User: The target is a DUF3168 domain-containing protein from Alphaproteobacteria.

Target sequence: MIDASLDLQKALRARLVASTEVLGQVPAAHILDRNSRPEVFPCILIGESQSLAGAGLSRIRQELHSDLHIWAEEPGLAISKTIAGAIRAALGEGPWSLDHHHVADLYIQQVRFLRDPDGIHSHGVMTLRAHLVEVS

Starting minibinder sequence: RRRHRRFRRFVYPFKISPRTFRRFLRRLHRSLNRRIGKTNFTLTYRDDEDDNGRPRYYIHVFVAEDAVPRFRRIMRRLLQ

Here is the predicted structure of the unmutated complex.
């Protein structure tokens, strides 16, 4: 059985690094998984996905939350908001092709922008919701 | 099998004055740096307004899993 969280995580990264709009803002080497503490800027960090309990799902059907984290060096939020727009465009381009699951639904549930206390970095959080069906 | 550092996100809402919020944020940031260490958390915040135009604040803290018990103790003391 292939982990749905891993399958989704790989697909998210592949979609982002294939987007010329995203790469115009964030180098491919700065699009990373499993790292919620930024070390390079700007970056997109693909957070861990979490399964939602009580969705009436078997191991074949899963509902996941996944966060994308945007980090940029700036005094305001303009760079992070621009990157979020590029991500939104990339996520909306055509159907999803995962290795071991079918995407029944995937959408951006919420986007928020934050600052660090020192005013050096901006932080975007894009919360994604996905409904996956295992296909083998 | 692979091993990686997992971080958990905590979100705290506040309805307090800007001055009180700045003071709290400074205290929190210093306490986390001292007691948890800079590599074990990330602290960010945002603000908005309620329907009456009064300020609201949200603090997001990402904390390394192994530091969560210490983080919870810090927050209990600061929020008392």

Expert: All structures and binding outcomes here are predictions from modeled target-binder complexes, not measurements.

User: Is tryptophan in place of the binder's Leu25 a gain, a loss or neutral for binding?

Expert: A large predicted loss. Leu25, on the binder's first helix, rests against the target's Pro117, whereas the tryptophan variant has no reliable bound arrangement. The bulky indole probably does not fit the space leucine fills. The starting design remains the incumbent, the best so far.

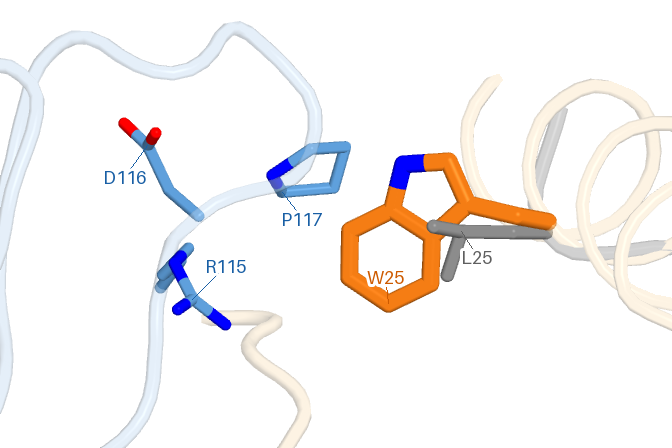
Tryptophan (orange) in place of Leu25 (gray), overlaid on the incumbent's pose, with target Arg115, Asp116 and Pro117 in blue. Throughout, dashed lines are the polar contacts of just the one model drawn; the description keeps to bonds found in a majority of the models.

User: Is binding impaired by glutamine in place of the binder's Arg9?

Expert: Yes, severely, in the prediction. Arg9, on the first strand, forms a salt bridge with the target's Asp67. With glutamine the binder cannot be placed confidently, perhaps because the neutral amide gives up that pairing and offers nothing in exchange.

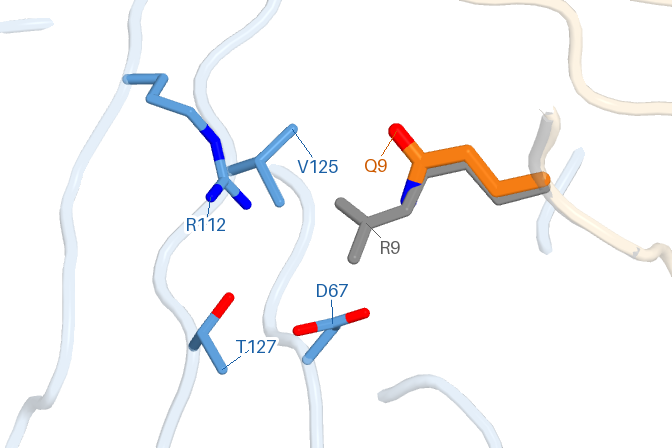
Glutamine in place of Arg9, overlaid on the incumbent's pose, with target Asp67, Arg112, Val125 and Thr127.

User: Suppose the binder has histidine in place of Leu43. What happens to binding?

Expert: It is expected to weaken sharply. Leu43, on the second strand, lies against the target's Pro117, and the replacement leaves the complex ill defined. A polar imidazole is probably a poor partner for proline's hydrocarbon ring.

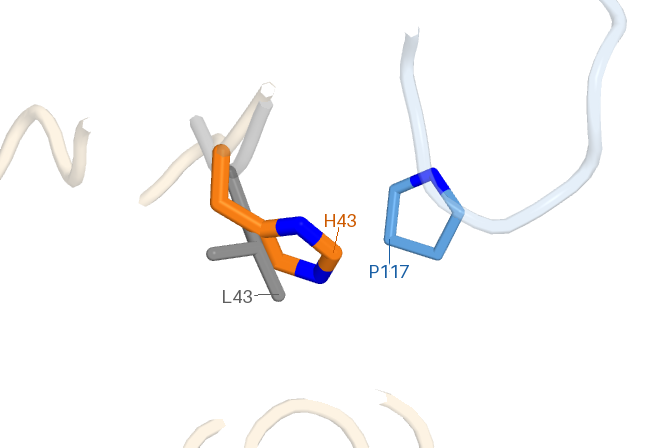
Histidine in place of Leu43, overlaid on the incumbent's pose, with target Pro117.

User: What do you anticipate from arginine in place of the binder's His4?

Expert: A steep decline in predicted binding. His4 sits in a loop, touching and hydrogen bonding to the target's Arg34. No dependable pose emerges with arginine, plausibly because it brings one positive charge up against another.

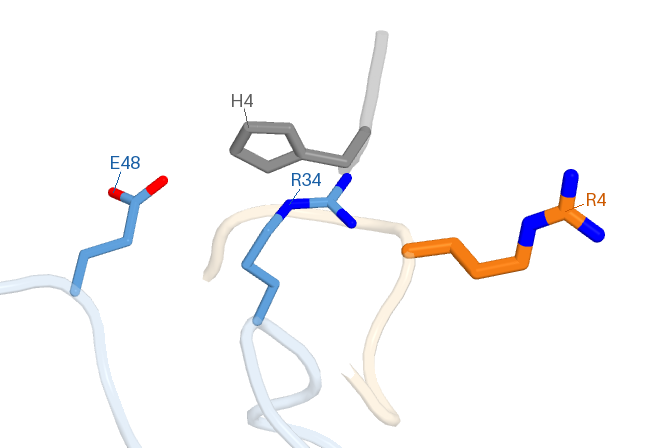
Arginine in place of His4, overlaid on the incumbent's pose, with target Arg34 and Glu48.

User: How would you label leucine in place of the binder's Phe62: gain, loss or neutral?

Expert: Neutral, as modeled. Phe62, on the third strand, contacts the target's His69 and His123, while leucine only grazes the target's Trp71. Those aromatic contacts appear dispensable, but with no advantage to leucine the incumbent stands.

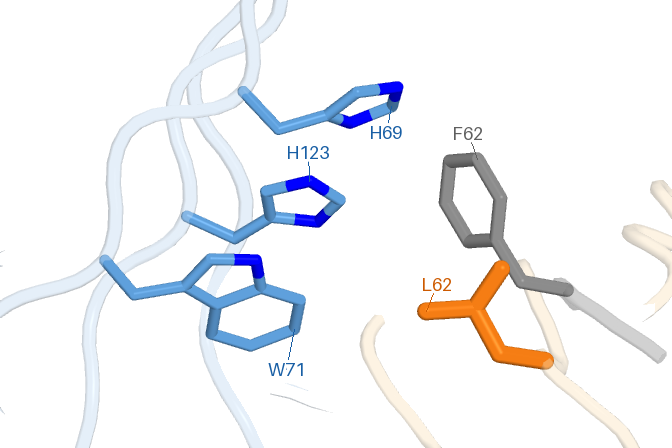
Leucine in place of Phe62, with target His69, Trp71 and His123.

User: Is binding impaired when the binder has leucine in place of Arg8 and glutamate in place of Tyr58?

Expert: Not at all; predicted binding is greatly enhanced. Position 8, on the first strand, has no consistent target contact before or after. Tyr58 on the third strand has none either, but glutamate lies against the target's Arg112 and forms a salt bridge with it. The binder's Phe7 also gains a backbone-to-backbone hydrogen bond with the target's Asn35. The charge pair is an appealing explanation, though the two replacements cannot be credited separately. Both pass into the new incumbent.

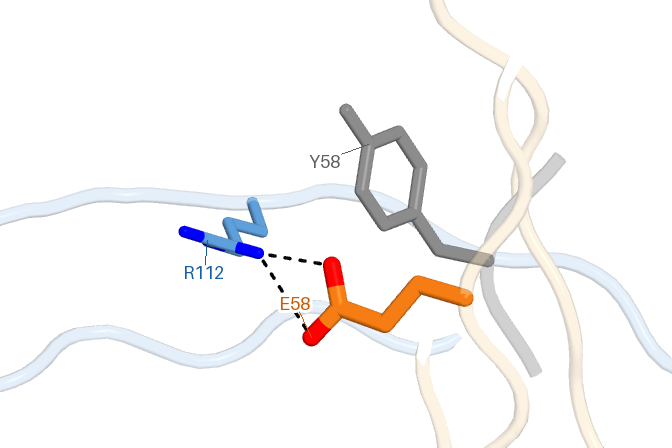
Glutamate in place of Tyr58, with target Arg112.

User: Suppose this incumbent receives isoleucine in place of His29 and methionine in place of Leu43. What follows?

Expert: Little change in computed binding. Position 29 on the first helix and position 43 both keep touching the target's Pro117, although the binder's Tyr45 stops packing against target Arg115 and Asp116. The proline seems to accept these nonpolar neighbors too. Neither replacement is kept.

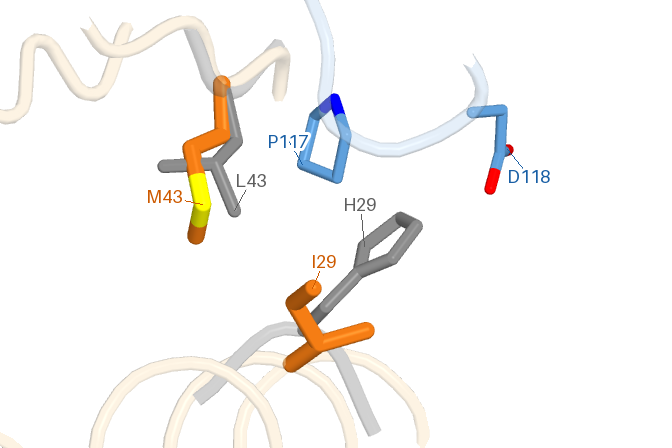
Isoleucine in place of His29 and methionine in place of Leu43, with target Pro117 and Asp118.

User: What outcome would you expect with glutamate in place of the binder's Tyr45?

Expert: A large predicted decline. Tyr45, on the second strand, pairs its backbone with that of the target's Arg115 and leans on both Arg115 and Asp116. The variant finds no convincing docked position. Glutamate could in principle make the same backbone bond, so the likelier causes are the missing ring or a negative charge near Asp116.

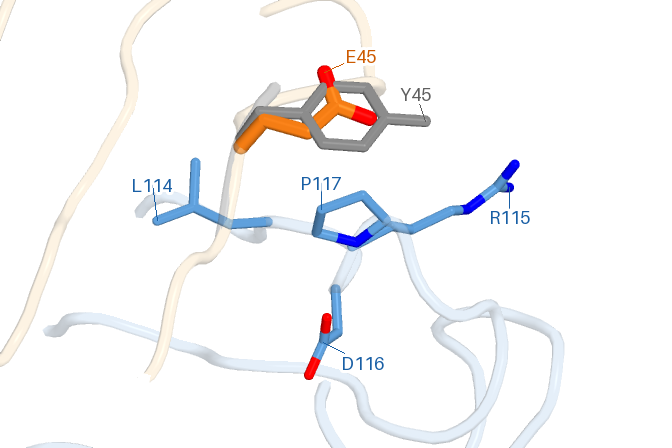
Glutamate in place of Tyr45, with target Leu114, Arg115, Asp116 and Pro117.

User: Gain, loss or neutral: a binder with tyrosine in place of Phe7 and valine in place of Phe62?

Expert: A predicted loss. On the first strand, Tyr7 retains contact with the target's Ser36 and a hydrogen bond to Asn35, but that bond no longer joins two backbones, and packing against Arg37 disappears. Val62 loses the incumbent's contacts with target His69, Trp71 and His123. New links from the binder's Lys38, Phe41 and Thr42 to target Arg37 apparently do not compensate. Either replacement could be responsible.

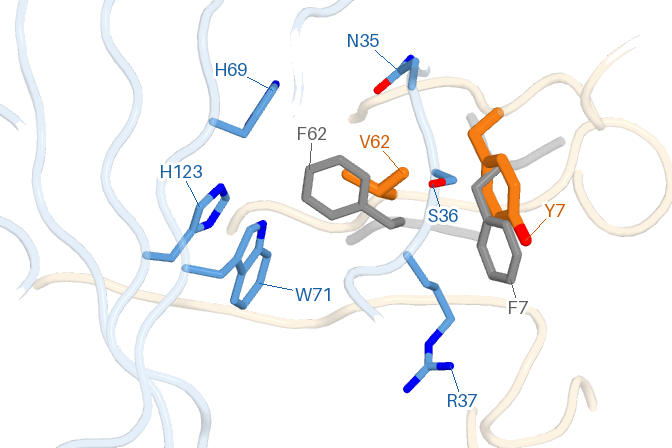
Tyrosine in place of Phe7 and valine in place of Phe62, with target Asn35, Ser36, Arg37, His69, Trp71 and His123.

User: Does aspartate in place of the binder's His60 impair binding?

Expert: Yes, it is predicted to be badly impaired. His60, on the third strand, sits against the target's Leu114, and with aspartate the binding mode becomes uncertain. A short, charged side chain probably covers leucine poorly and is costly to remove from water.

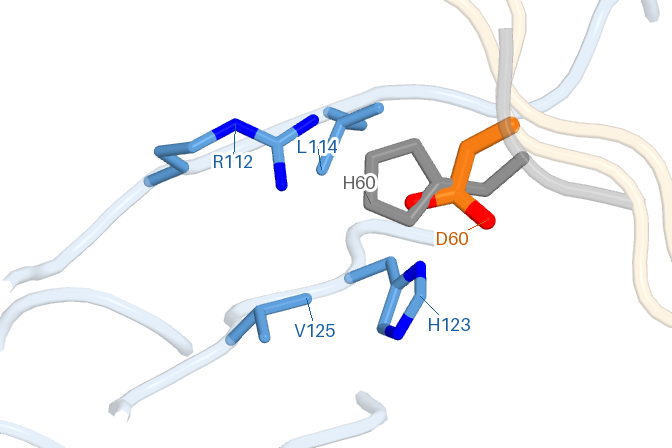
Aspartate in place of His60, with target Arg112, Leu114, His123 and Val125.

User: Say the binder carries methionine in place of Arg6 and asparagine in place of His29. How does binding respond?

Expert: It is expected to weaken greatly. Arg6, in a loop, makes a salt bridge with the target's Glu48, which methionine can only touch. Asn29 merely brushes target Pro117 and Asp118, where histidine rests on the proline. The binder also loses Phe7's backbone pairing with target Asn35, Arg9's contact with His69 and Arg46's with Arg112, while its Lys38 gains a backbone hydrogen bond to target Arg37. The missing charge pair may matter, but its share is not isolated.

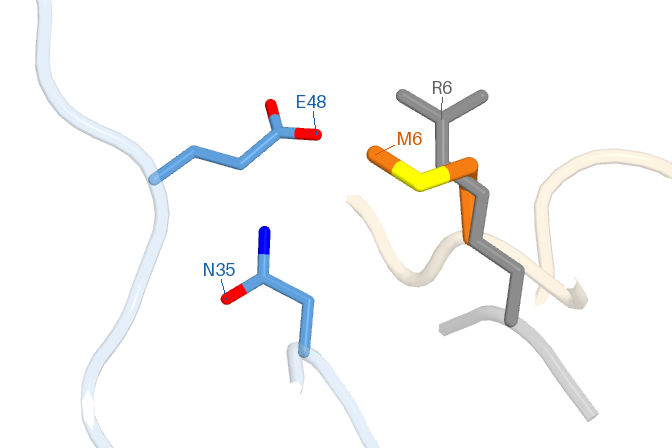
Methionine in place of Arg6, with target Asn35 and Glu48.

User: What would you anticipate with proline in place of the binder's Glu58?

Expert: A sharp decline in modeled binding. Glu58 has both packing and a salt bridge with the target's Arg112, whereas the proline variant lacks a trustworthy pose. Proline removes the charge and may also distort the strand, so this does not show what the salt bridge alone is worth.

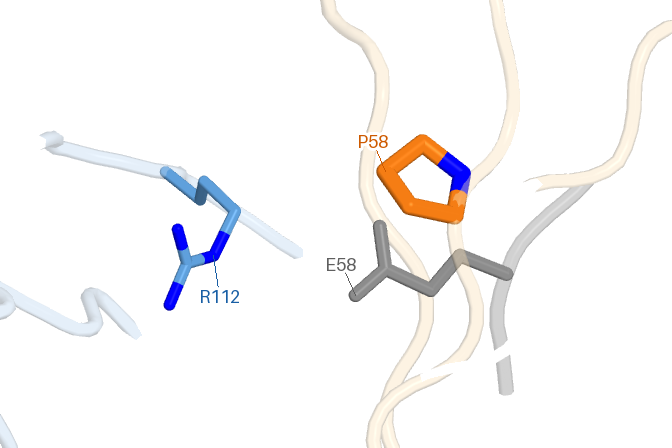
Proline in place of Glu58, with target Arg112.

User: Does lysine in place of the binder's Arg46 count as a gain, a loss or neutral?

Expert: A loss, by prediction. Both side chains reach from the second strand to the target's Arg112 and Leu114, so the contacts do not explain the difference. Arginine's flat guanidinium group may simply fit that surface better.

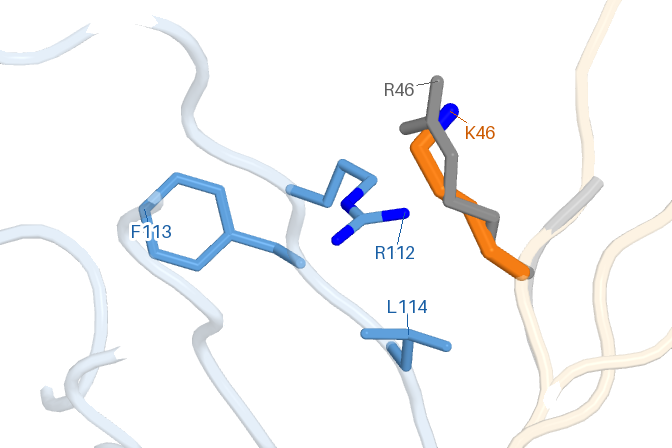
Lysine in place of Arg46, with target Arg112, Phe113 and Leu114.

User: Is binding impaired by glutamate in place of the binder's His4?

Expert: No, it is predicted to be preserved. Glutamate gives up histidine's hydrogen bond and packing with the target's Arg34 and finds no lasting partner. Those contacts therefore look optional, which suggests that arginine's trouble here comes from the charge or bulk it adds. The incumbent keeps His4.

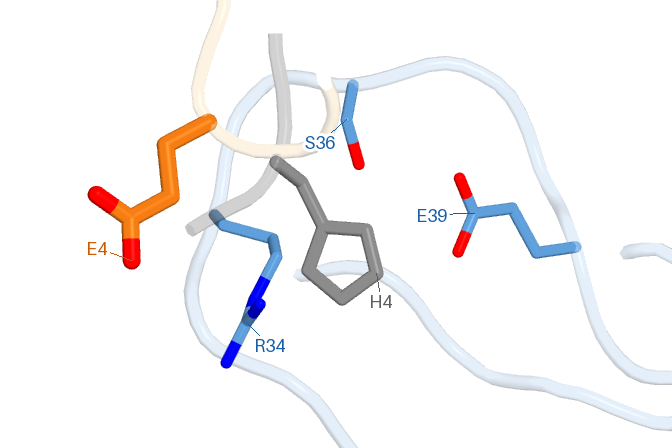
Glutamate in place of His4, with target Arg34, Ser36 and Glu39.

User: Suppose methionine goes in place of the binder's Phe62. What happens to binding?

Expert: It is expected to improve. Phenylalanine touches the target's His69, Trp71 and His123, and methionine keeps only His69. Elsewhere, backbone hydrogen bonds appear from the binder's Phe7 to target Asn35 and from its Lys38 and Phe41 to target Arg37, while its Arg9 leaves His69. The flexible side chain may let the binder settle against the target loop carrying Asn35 and Arg37. This variant becomes the incumbent.

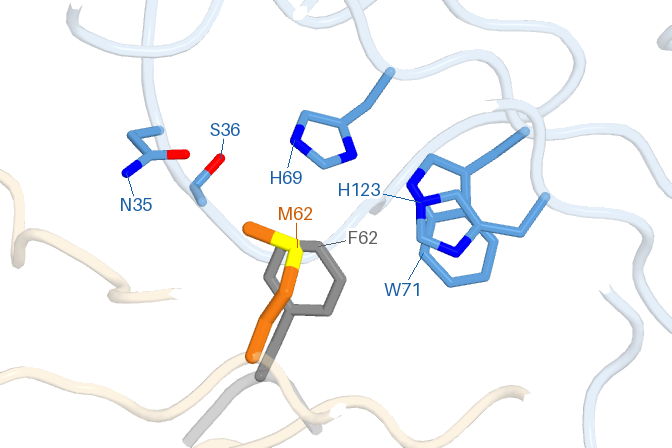
Methionine in place of Phe62, with target Asn35, Ser36, His69, Trp71 and His123.

User: What do you expect from glutamine in place of the binder's Leu43?

Expert: A large decline in computed binding. Glutamine still meets the target's Pro117, and the binder's Tyr45 now does too, but its Phe41 loses the bond to target Arg37 and its Glu58 no longer packs against Arg112. As with histidine, a polar group seems ill suited to this spot.

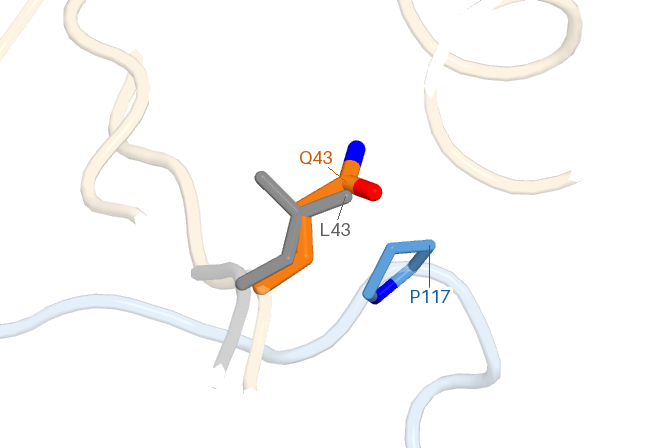
Glutamine in place of Leu43, with target Pro117.

User: And phenylalanine in place of Leu43: gain, loss or neutral?

Expert: A predicted loss. Contact with the target's Pro117 persists and the binder's Tyr45 joins in, but its Leu25 comes away from that proline. Its Thr42 and Met62 also part from target Arg37 and His69, respectively. The ring is nonpolar but probably too bulky to share the site.

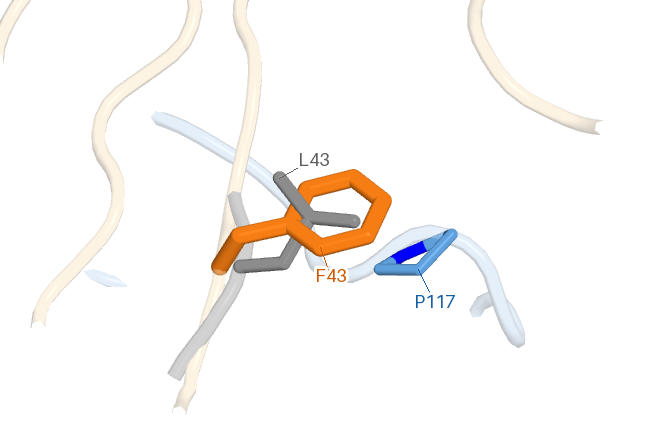
Phenylalanine in place of Leu43, with target Pro117.

User: Does histidine in place of the binder's Arg9 impair binding?

Expert: No, it enhances predicted binding. The salt bridge with the target's Asp67 gives way to packing against its His69 and Val125. The binder's Glu58 loses its packing with target Arg112 but keeps their salt bridge. The compact ring may repay the lost charge pair in a way glutamine does not, although the glutamine variant has a different background. His9 joins the incumbent.

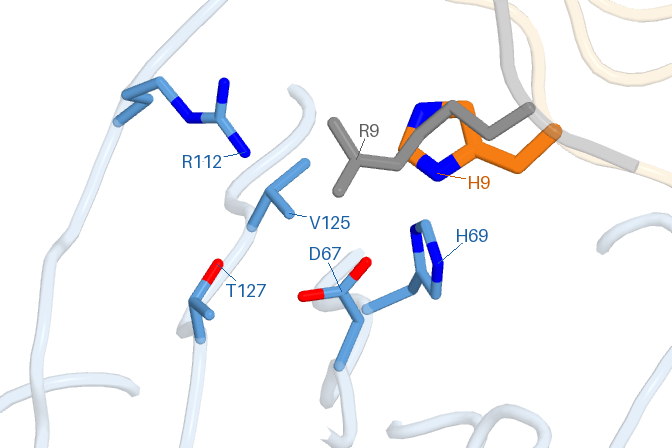
Histidine in place of Arg9, with target Asp67, His69, Arg112, Val125 and Thr127.

User: Which design is best overall, and what does this target want from a binder?

Expert: The best is the present incumbent, with leucine in place of Arg8, histidine in place of Arg9, glutamate in place of Tyr58 and methionine in place of Phe62. Its interface is modeled with confidence, and it is predicted to bind far better than the starting design.

Its sequence: RRRHRRFLHFVYPFKISPRTFRRFLRRLHRSLNRRIGKTNFTLTYRDDEDDNGRPRYEIHVMVAEDAVPRFRRIMRRLLQ

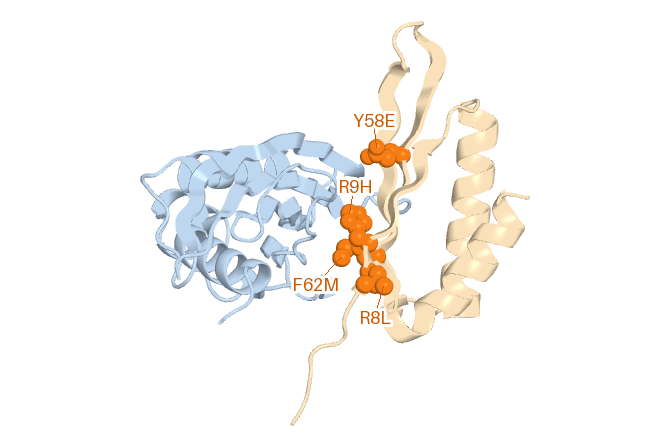
The final complex, with the target pale blue, the binder pale orange and the side chains that differ from the start as orange spheres.

The predictions favor a binder whose second strand lies along the target from Arg112 to Pro117, with Tyr45 supplying backbone pairing and packing, and Thr44 hydrogen bonding to target His123. Around the target's Pro117 they favor medium-sized nonpolar side chains: leucine at binder positions 25 and 43, with Met43 tolerated alongside Ile29. Against the target's Leu114 they prefer the binder's Arg46 and His60, and near its His69, a flexible methionine at 62 and a compact histidine at 9.

The favored design also sets Phe7 against the target's Asn35 loop and pairs Glu58 with target Arg112 and Arg6 with target Glu48, though the individual worth of these contacts is less certain. The predictions argue against large rings at binder position 25 or 43, polar residues at 43, acidic ones at 45 or 60, arginine at 4, glutamine at 9, lysine at 46 and proline at 58.